User: Target, thioredoxin from Sphingomonas: MTDLRDDEDFAALLAAAGDVPVVIDFWAPWCVPCKTMTPLAEALAADFAESTHFVKVDIDAAPELAARFGVRGVPTFLRLENGSETARLTGLTTRTRLAALFEGDAA
Starting binder, a 67-residue minibinder: SDDEREVLELMKEYNVKRGWSEELIRRSMSGVLDEEVFKDFSKEDLEDIKKIVRELIKEYEEEQANQ
Which part of the target does this binder cover?

Advisor: The face around W30 and C31, part of thioredoxin's well-known redox-active WCxxC motif. The target offers W30 as an exposed aromatic, a greasy patch of V32, P33, T36 and P39, a loop from G91 to T94, and positive charge at K35, R95 and R97. On the binder, M11 and Y14 in helix 1 reach the patch, W20 and R27 meet W30, F41 sits against the L92 loop, D40 forms a salt bridge with R97, and I49, I52 and L56 in helix 4 run along T36, P39 and K35. Everything here, structures and binding outcomes alike, is computed from modelled complexes, not measured.

User: Round one is D40E. D40 sits in a loop and pairs with the target's R97. What does a longer acid do?

Advisor: Predicted affinity is essentially unchanged, so the parent sequence stays as it is. E40 keeps the salt bridge and also rests against R97, while the binder's M11 loses its touch on P33. The likely reason is simple: the negative charge facing R97 is preserved.

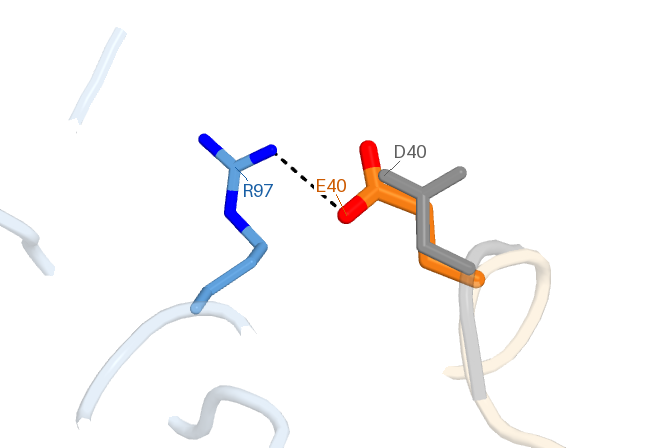
Close-up of D40E on the binder, with the old side chain in gray, the new one in orange and the target's R97 in blue. Dashes in these pictures mark polar contacts in a single prediction; the discussion ignores those that don't recur across predictions.

User: Next, M11I. M11 is in helix 1 and lies against V32, P33 and T36 of the target.

Advisor: This one is inferior by the score, and M11 stays. The model doesn't place I11 with confidence, so its contacts can't be read. Isoleucine is also nonpolar, but it is shorter and branched, and may fill this patch less well than the long, unbranched methionine.

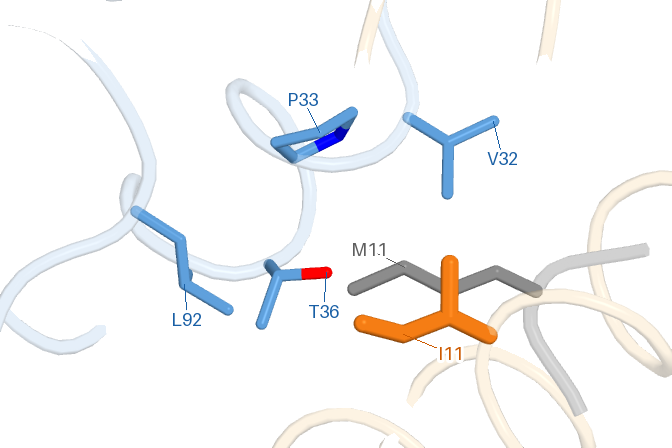
Close-up of M11I on the binder, with the target's V32, P33, T36 and L92.

User: Then R27E, in helix 2. The arginine lies against W30. Does reversing the charge matter?

Advisor: Hardly, by the prediction: the two rank level, and the parent sequence keeps R27. E27 has no lasting contact with the target, and M11 loses P33. Presumably the arginine's contact with W30 contributes little.

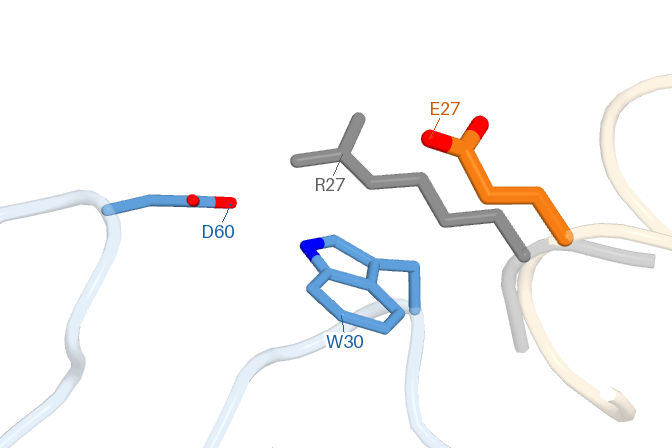
Close-up of R27E on the binder, with the target's W30 and D60.

User: Now a double swap, V32I with F41Q. Both are loop residues: the binder's V32 touches P33 and L92, and F41 touches L92, T93 and T94.

Advisor: Predicted binding is weaker, and neither swap is carried forward. Neither new side chain is placed confidently. Putting a polar amide where a phenylalanine met L92 is a plausible cause, but the two changes came together, so the blame can't be assigned.

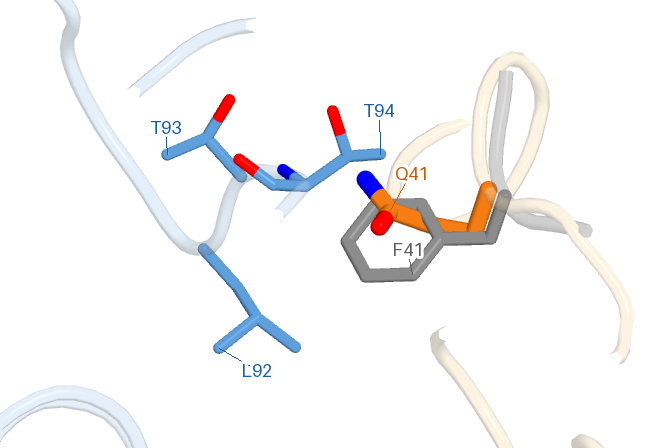
Close-up of F41Q on the binder, laid onto the earlier design's pose, with the target's L92, T93 and T94.

User: Another pair: M11F and R27Q. As before, M11 covers V32, P33 and T36, and R27 covers W30.

Advisor: No real difference in predicted affinity, so the parent sequence is kept. F11 lies on V32, T36 and L92, giving up P33, while Q27 holds no stable contact. Phenylalanine is nonpolar too, which may be why the patch seems to accept it, though an effect of one swap could be hiding an opposite effect of the other.

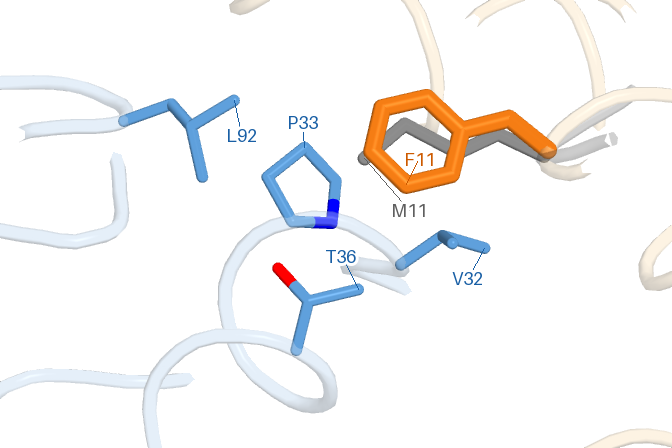
Close-up of M11F on the binder, with the target's V32, P33, T36 and L92.

User: W20Y next. W20 is in the loop after helix 1 and stacks its bulk on the target's W30.

Advisor: Predicted binding is stronger, and Y20 enters the parent sequence. The tyrosine still packs on W30. Nearby, the side chain of S28 now hydrogen-bonds to the backbone of W30 and V32, while M11 loses T36 and D45 loses T94. A smaller aromatic may keep the ring contact and leave S28 room to come close.

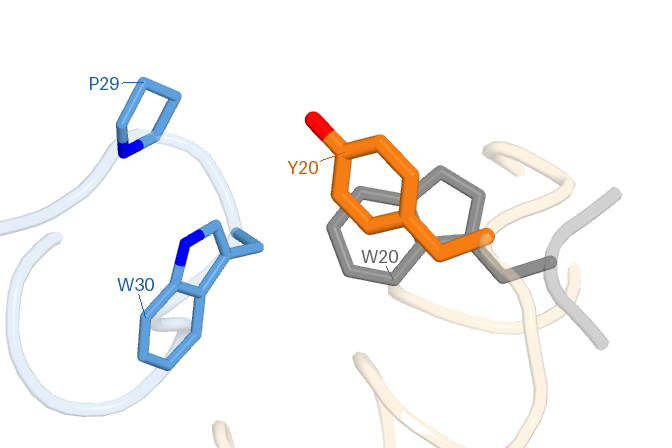
Close-up of W20Y on the binder, with the target's P29 and W30.

User: What about F41W, a larger aromatic against L92, T93 and T94?

Advisor: It scores as inferior, and F41 remains. Yet W41 touches the same three residues, and M11 and D45 even pick up contacts, with only M11's touch on P33 lost. The contact list doesn't explain the drop; the extra bulk may simply fit less comfortably.

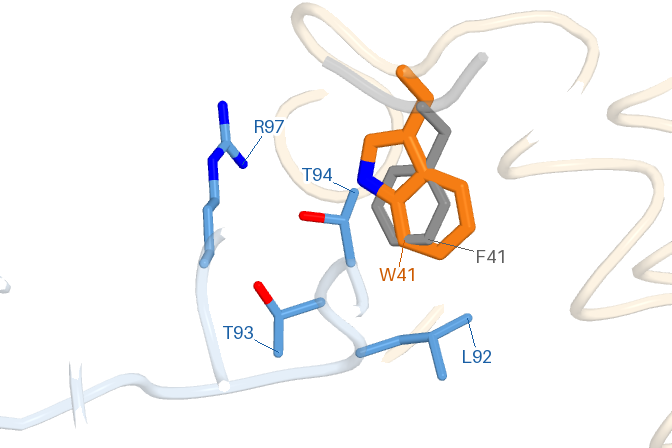
Close-up of F41W on the binder, with the target's L92, T93, T94 and R97.

User: A pair again: N15K and V32T. N15, in helix 1, only grazes the target's W30 and V32; the binder's V32 sits on P33 and L92.

Advisor: Predicted affinity is lower, and both original residues stay. Neither replacement is positioned with confidence. A positive charge near a greasy patch and a more polar residue in place of valine are both reasonable suspects, and this round can't separate them.

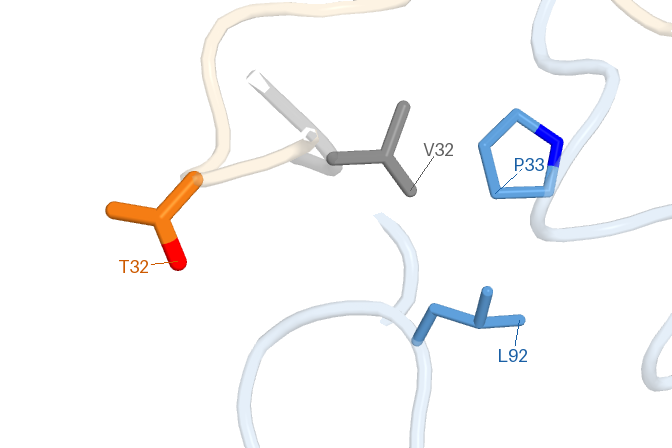
Close-up of V32T on the binder, laid onto the earlier design's pose, with the target's P33 and L92.

User: D45E, at helix 4. In the current parent sequence D45 comes only marginally near T94 and R95.

Advisor: By the score this is superior, and E45 is carried forward. Its side chain hydrogen-bonds to the backbone of R95. The gain comes despite losses in helix 1, where Y14 leaves K35 and R18 drops a hydrogen bond to the backbone of P29. The extra length of glutamate probably lets it reach what aspartate could not.

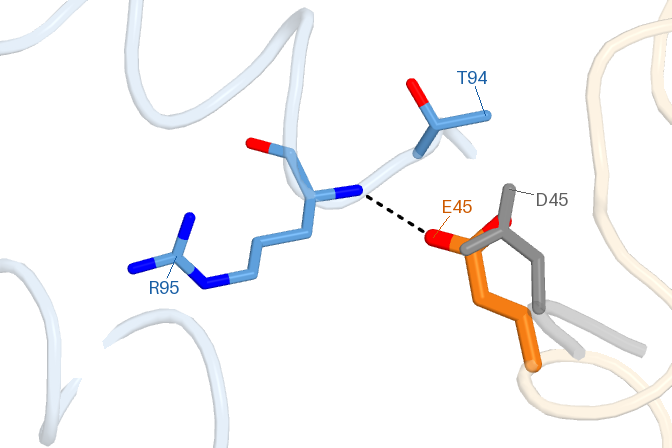
Close-up of D45E on the binder, with the target's T94 and R95.

User: Back to position 41 with F41Y. The phenylalanine still covers L92, T93 and T94. Would a hydroxyl help?

Advisor: The prediction says no: binding is weaker, and F41 is retained. Y41 gains a hydrogen bond to the backbone of T93 but no longer packs on L92, and E45 loses its bond to R95. The added polar group seems a poor trade for nonpolar contact.

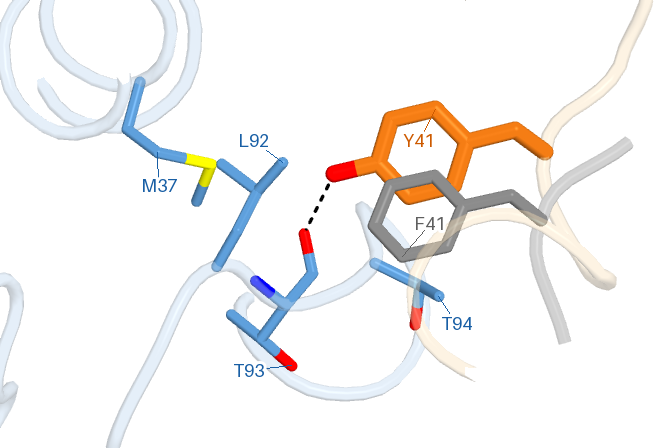
Close-up of F41Y on the binder, with the target's M37, L92, T93 and T94.

User: And M11W? M11 now rests on V32 and P33.

Advisor: Predicted affinity falls sharply, and M11 stays in the parent sequence. The model can't settle where W11 goes. Tryptophan is much bulkier than methionine, so crowding is a fair guess.

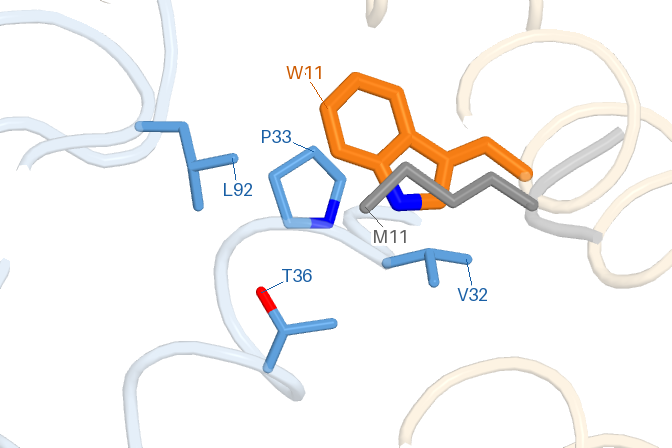
Close-up of M11W on the binder, with the target's V32, P33, T36 and L92.

User: L56Q changes the far part of helix 4, where the leucine lies along K35.

Advisor: Much weaker predicted binding; L56 is kept. Locally nothing looks lost: Q56 still packs on K35 and adds a hydrogen bond to its backbone. Elsewhere M11 and R18 gain contacts, but F38 comes off L92 and E45 loses R95. Those losses may contribute, though they hardly account for so large a drop.

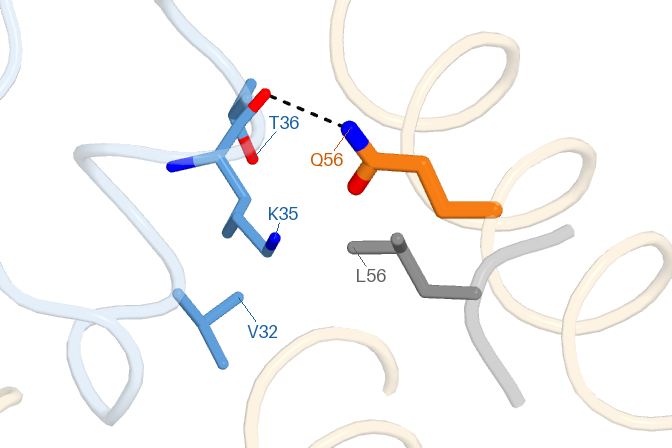
Close-up of L56Q on the binder, with the target's V32, K35 and T36.

User: N15M now, on its own. N15 still barely meets W30 and V32.

Advisor: This swap is superior by the score, and M15 joins the parent sequence. The methionine packs on the target's V32, Y20 gains a hydrogen bond to the backbone of W30, and R18 no longer sits close to the like-charged K35. A nonpolar side chain likely suits V32 better than an amide does.

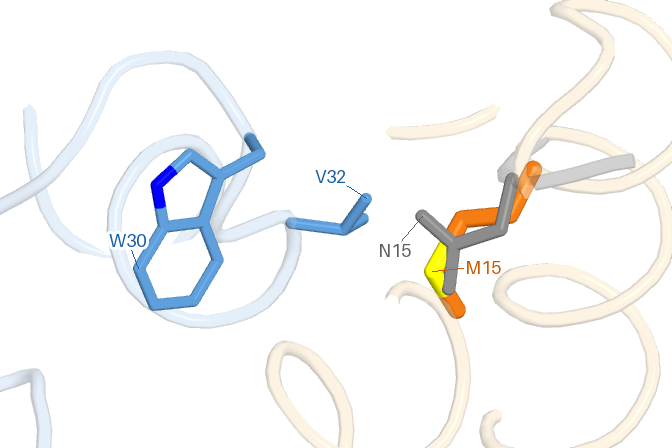
Close-up of N15M on the binder, with the target's W30 and V32.

User: V37N, in helix 3. The valine makes slight contact with L92.

Advisor: Predicted affinity stays about where it was, so V37 is kept. N37 has no steady contact with the target. With so little touching to begin with, there was probably little to lose.

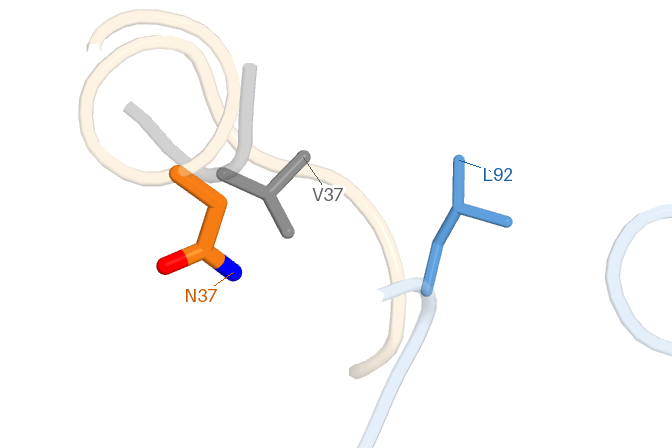
Close-up of V37N on the binder, with the target's L92.

User: F41Y comes up again, now with M15 in place. F41 has its usual contacts with L92, T93 and T94.

Advisor: Again the tyrosine lowers predicted affinity, and F41 stays. This time Y41 keeps all three packing contacts and adds the hydrogen bond to the backbone of T93, so lost contact can't be the explanation. The cost of burying a hydroxyl remains a possible one.

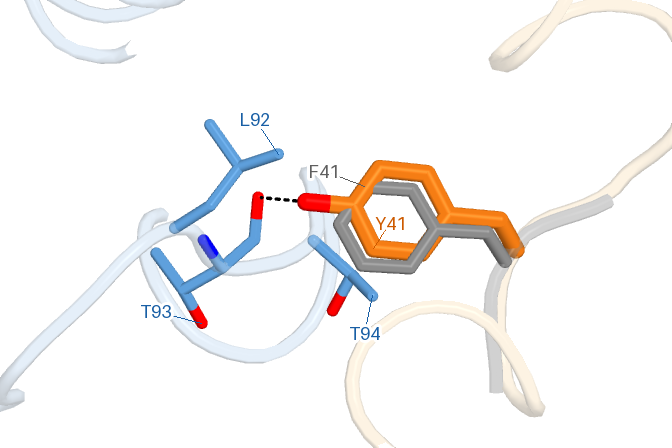
Close-up of F41Y on the binder, with the target's L92, T93 and T94.

User: Then K12Y with L33E, one in helix 1 and one in a loop. Neither original residue has a steady contact with the target.

Advisor: Predicted binding is stronger, and both swaps are carried forward. Neither Y12 nor E33 touches the target steadily either, so the contacts don't explain the gain, and it can't be credited to one swap over the other.

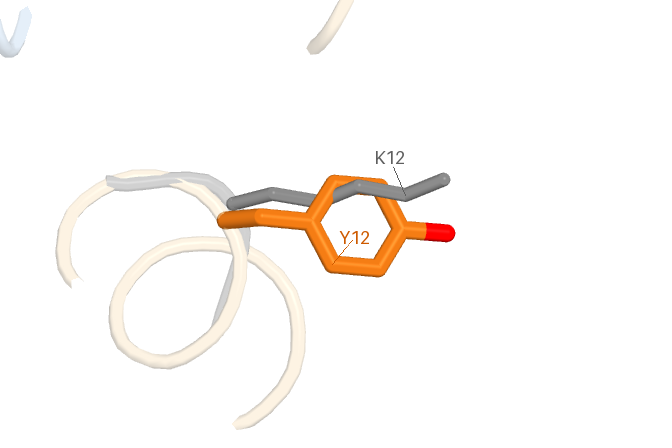
Close-up of K12Y on the binder, where no target residue is close enough to be drawn.

User: L8K with V37N. L8, in helix 1, touches nothing steadily; V37 now packs on L92.

Advisor: The score barely separates this pair from the parent sequence, which stays unchanged. K8 makes no steady contact. N37 still packs on L92 and hydrogen-bonds to the backbone of T90 and L92, and I49 also reaches L92. Any benefit of those bonds may be offset by the loss of a nonpolar side chain.

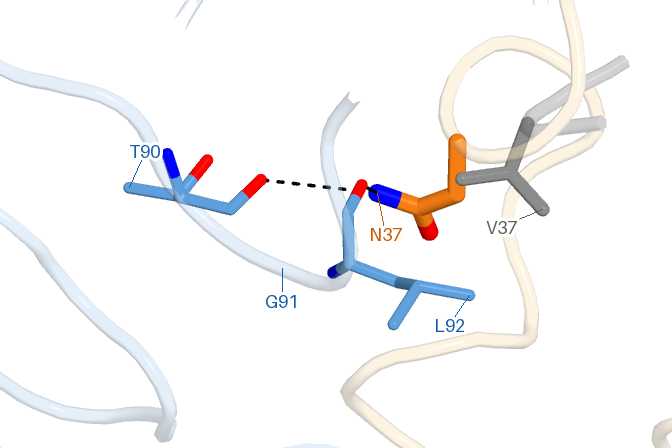
Close-up of V37N on the binder, with the target's T90, G91 and L92.

User: F41Y once more, in the parent sequence that now has Y12 and E33. F41 still covers L92, T93 and T94.

Advisor: Predicted affinity is far lower, and F41 stays. Y41 hydrogen-bonds to T93 and packs on R97, but its contacts with L92 and T94 are gone. So are G31's backbone bond with L92, V37's packing there and E45's bond to R95. The nonpolar anchor on the loop appears to be lost.

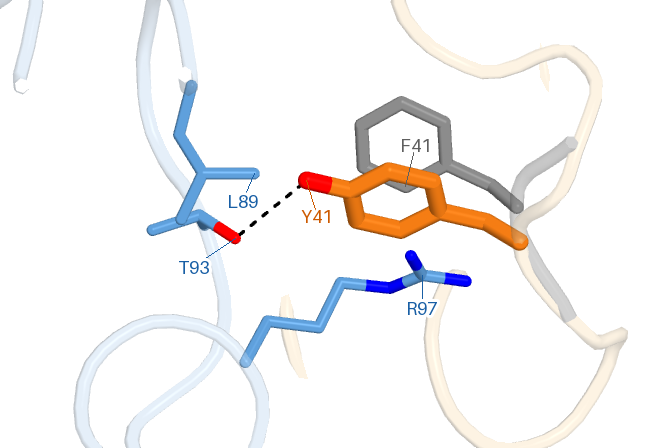
Close-up of F41Y, with the old binder laid onto the new pose and the target's L89, T93 and R97.

User: Which sequence stands best after all this?

Advisor: The parent sequence as it now stands, carrying K12Y, N15M, W20Y, L33E and D45E. Its predicted affinity is far higher than the starting design's.
Best design: SDDEREVLELMYEYMVKRGYSEELIRRSMSGVEDEEVFKDFSKEELEDIKKIVRELIKEYEEEQANQ

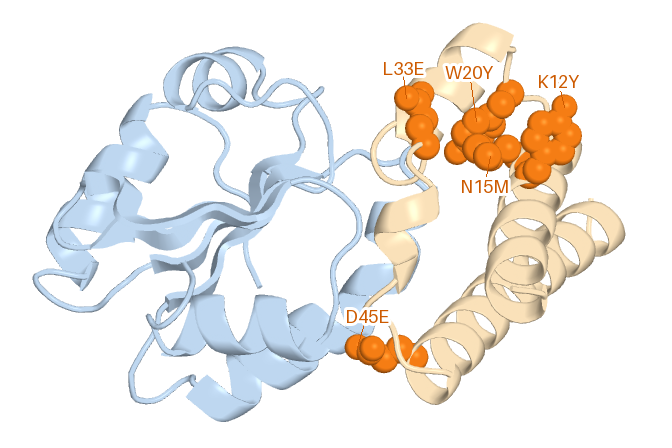
The whole final complex, with the target in pale blue, the binder in pale orange and the side chains that differ from the start as orange spheres.

User: So what does this target want from a binder?

Advisor: The predictions favor a mostly nonpolar surface with a few well-placed polar contacts.

For the L92 to T94 loop, they favor phenylalanine at position 41. Tyrosine ranked lower in three different parents and tryptophan in one; glutamine fell too, but alongside V32I. New hydrogen bonds there did not make up for the change.

For the patch at V32 and P33, they favor methionine at 11 and 15. Isoleucine and especially tryptophan did poorly at 11, while phenylalanine broke even, though only tested with R27Q. Lysine at 15 is doubtful, since it was tried only with V32T.

W30 wants an aromatic partner, with tyrosine at 20 preferred to tryptophan. Near the arginines, an acid suits 40, where aspartate and glutamate rank alike beside R97, and glutamate at 45 reaches the backbone of R95. Leucine at 56 is worth keeping; glutamine there was costly despite good local contacts.

Positions 27 and 37 look tolerant. The joint gain from Y12 and E33 is a reminder that contacts alone don't explain every prediction. What to avoid is extra bulk at 11 or 41, and polar groups where the binder needs a greasy anchor.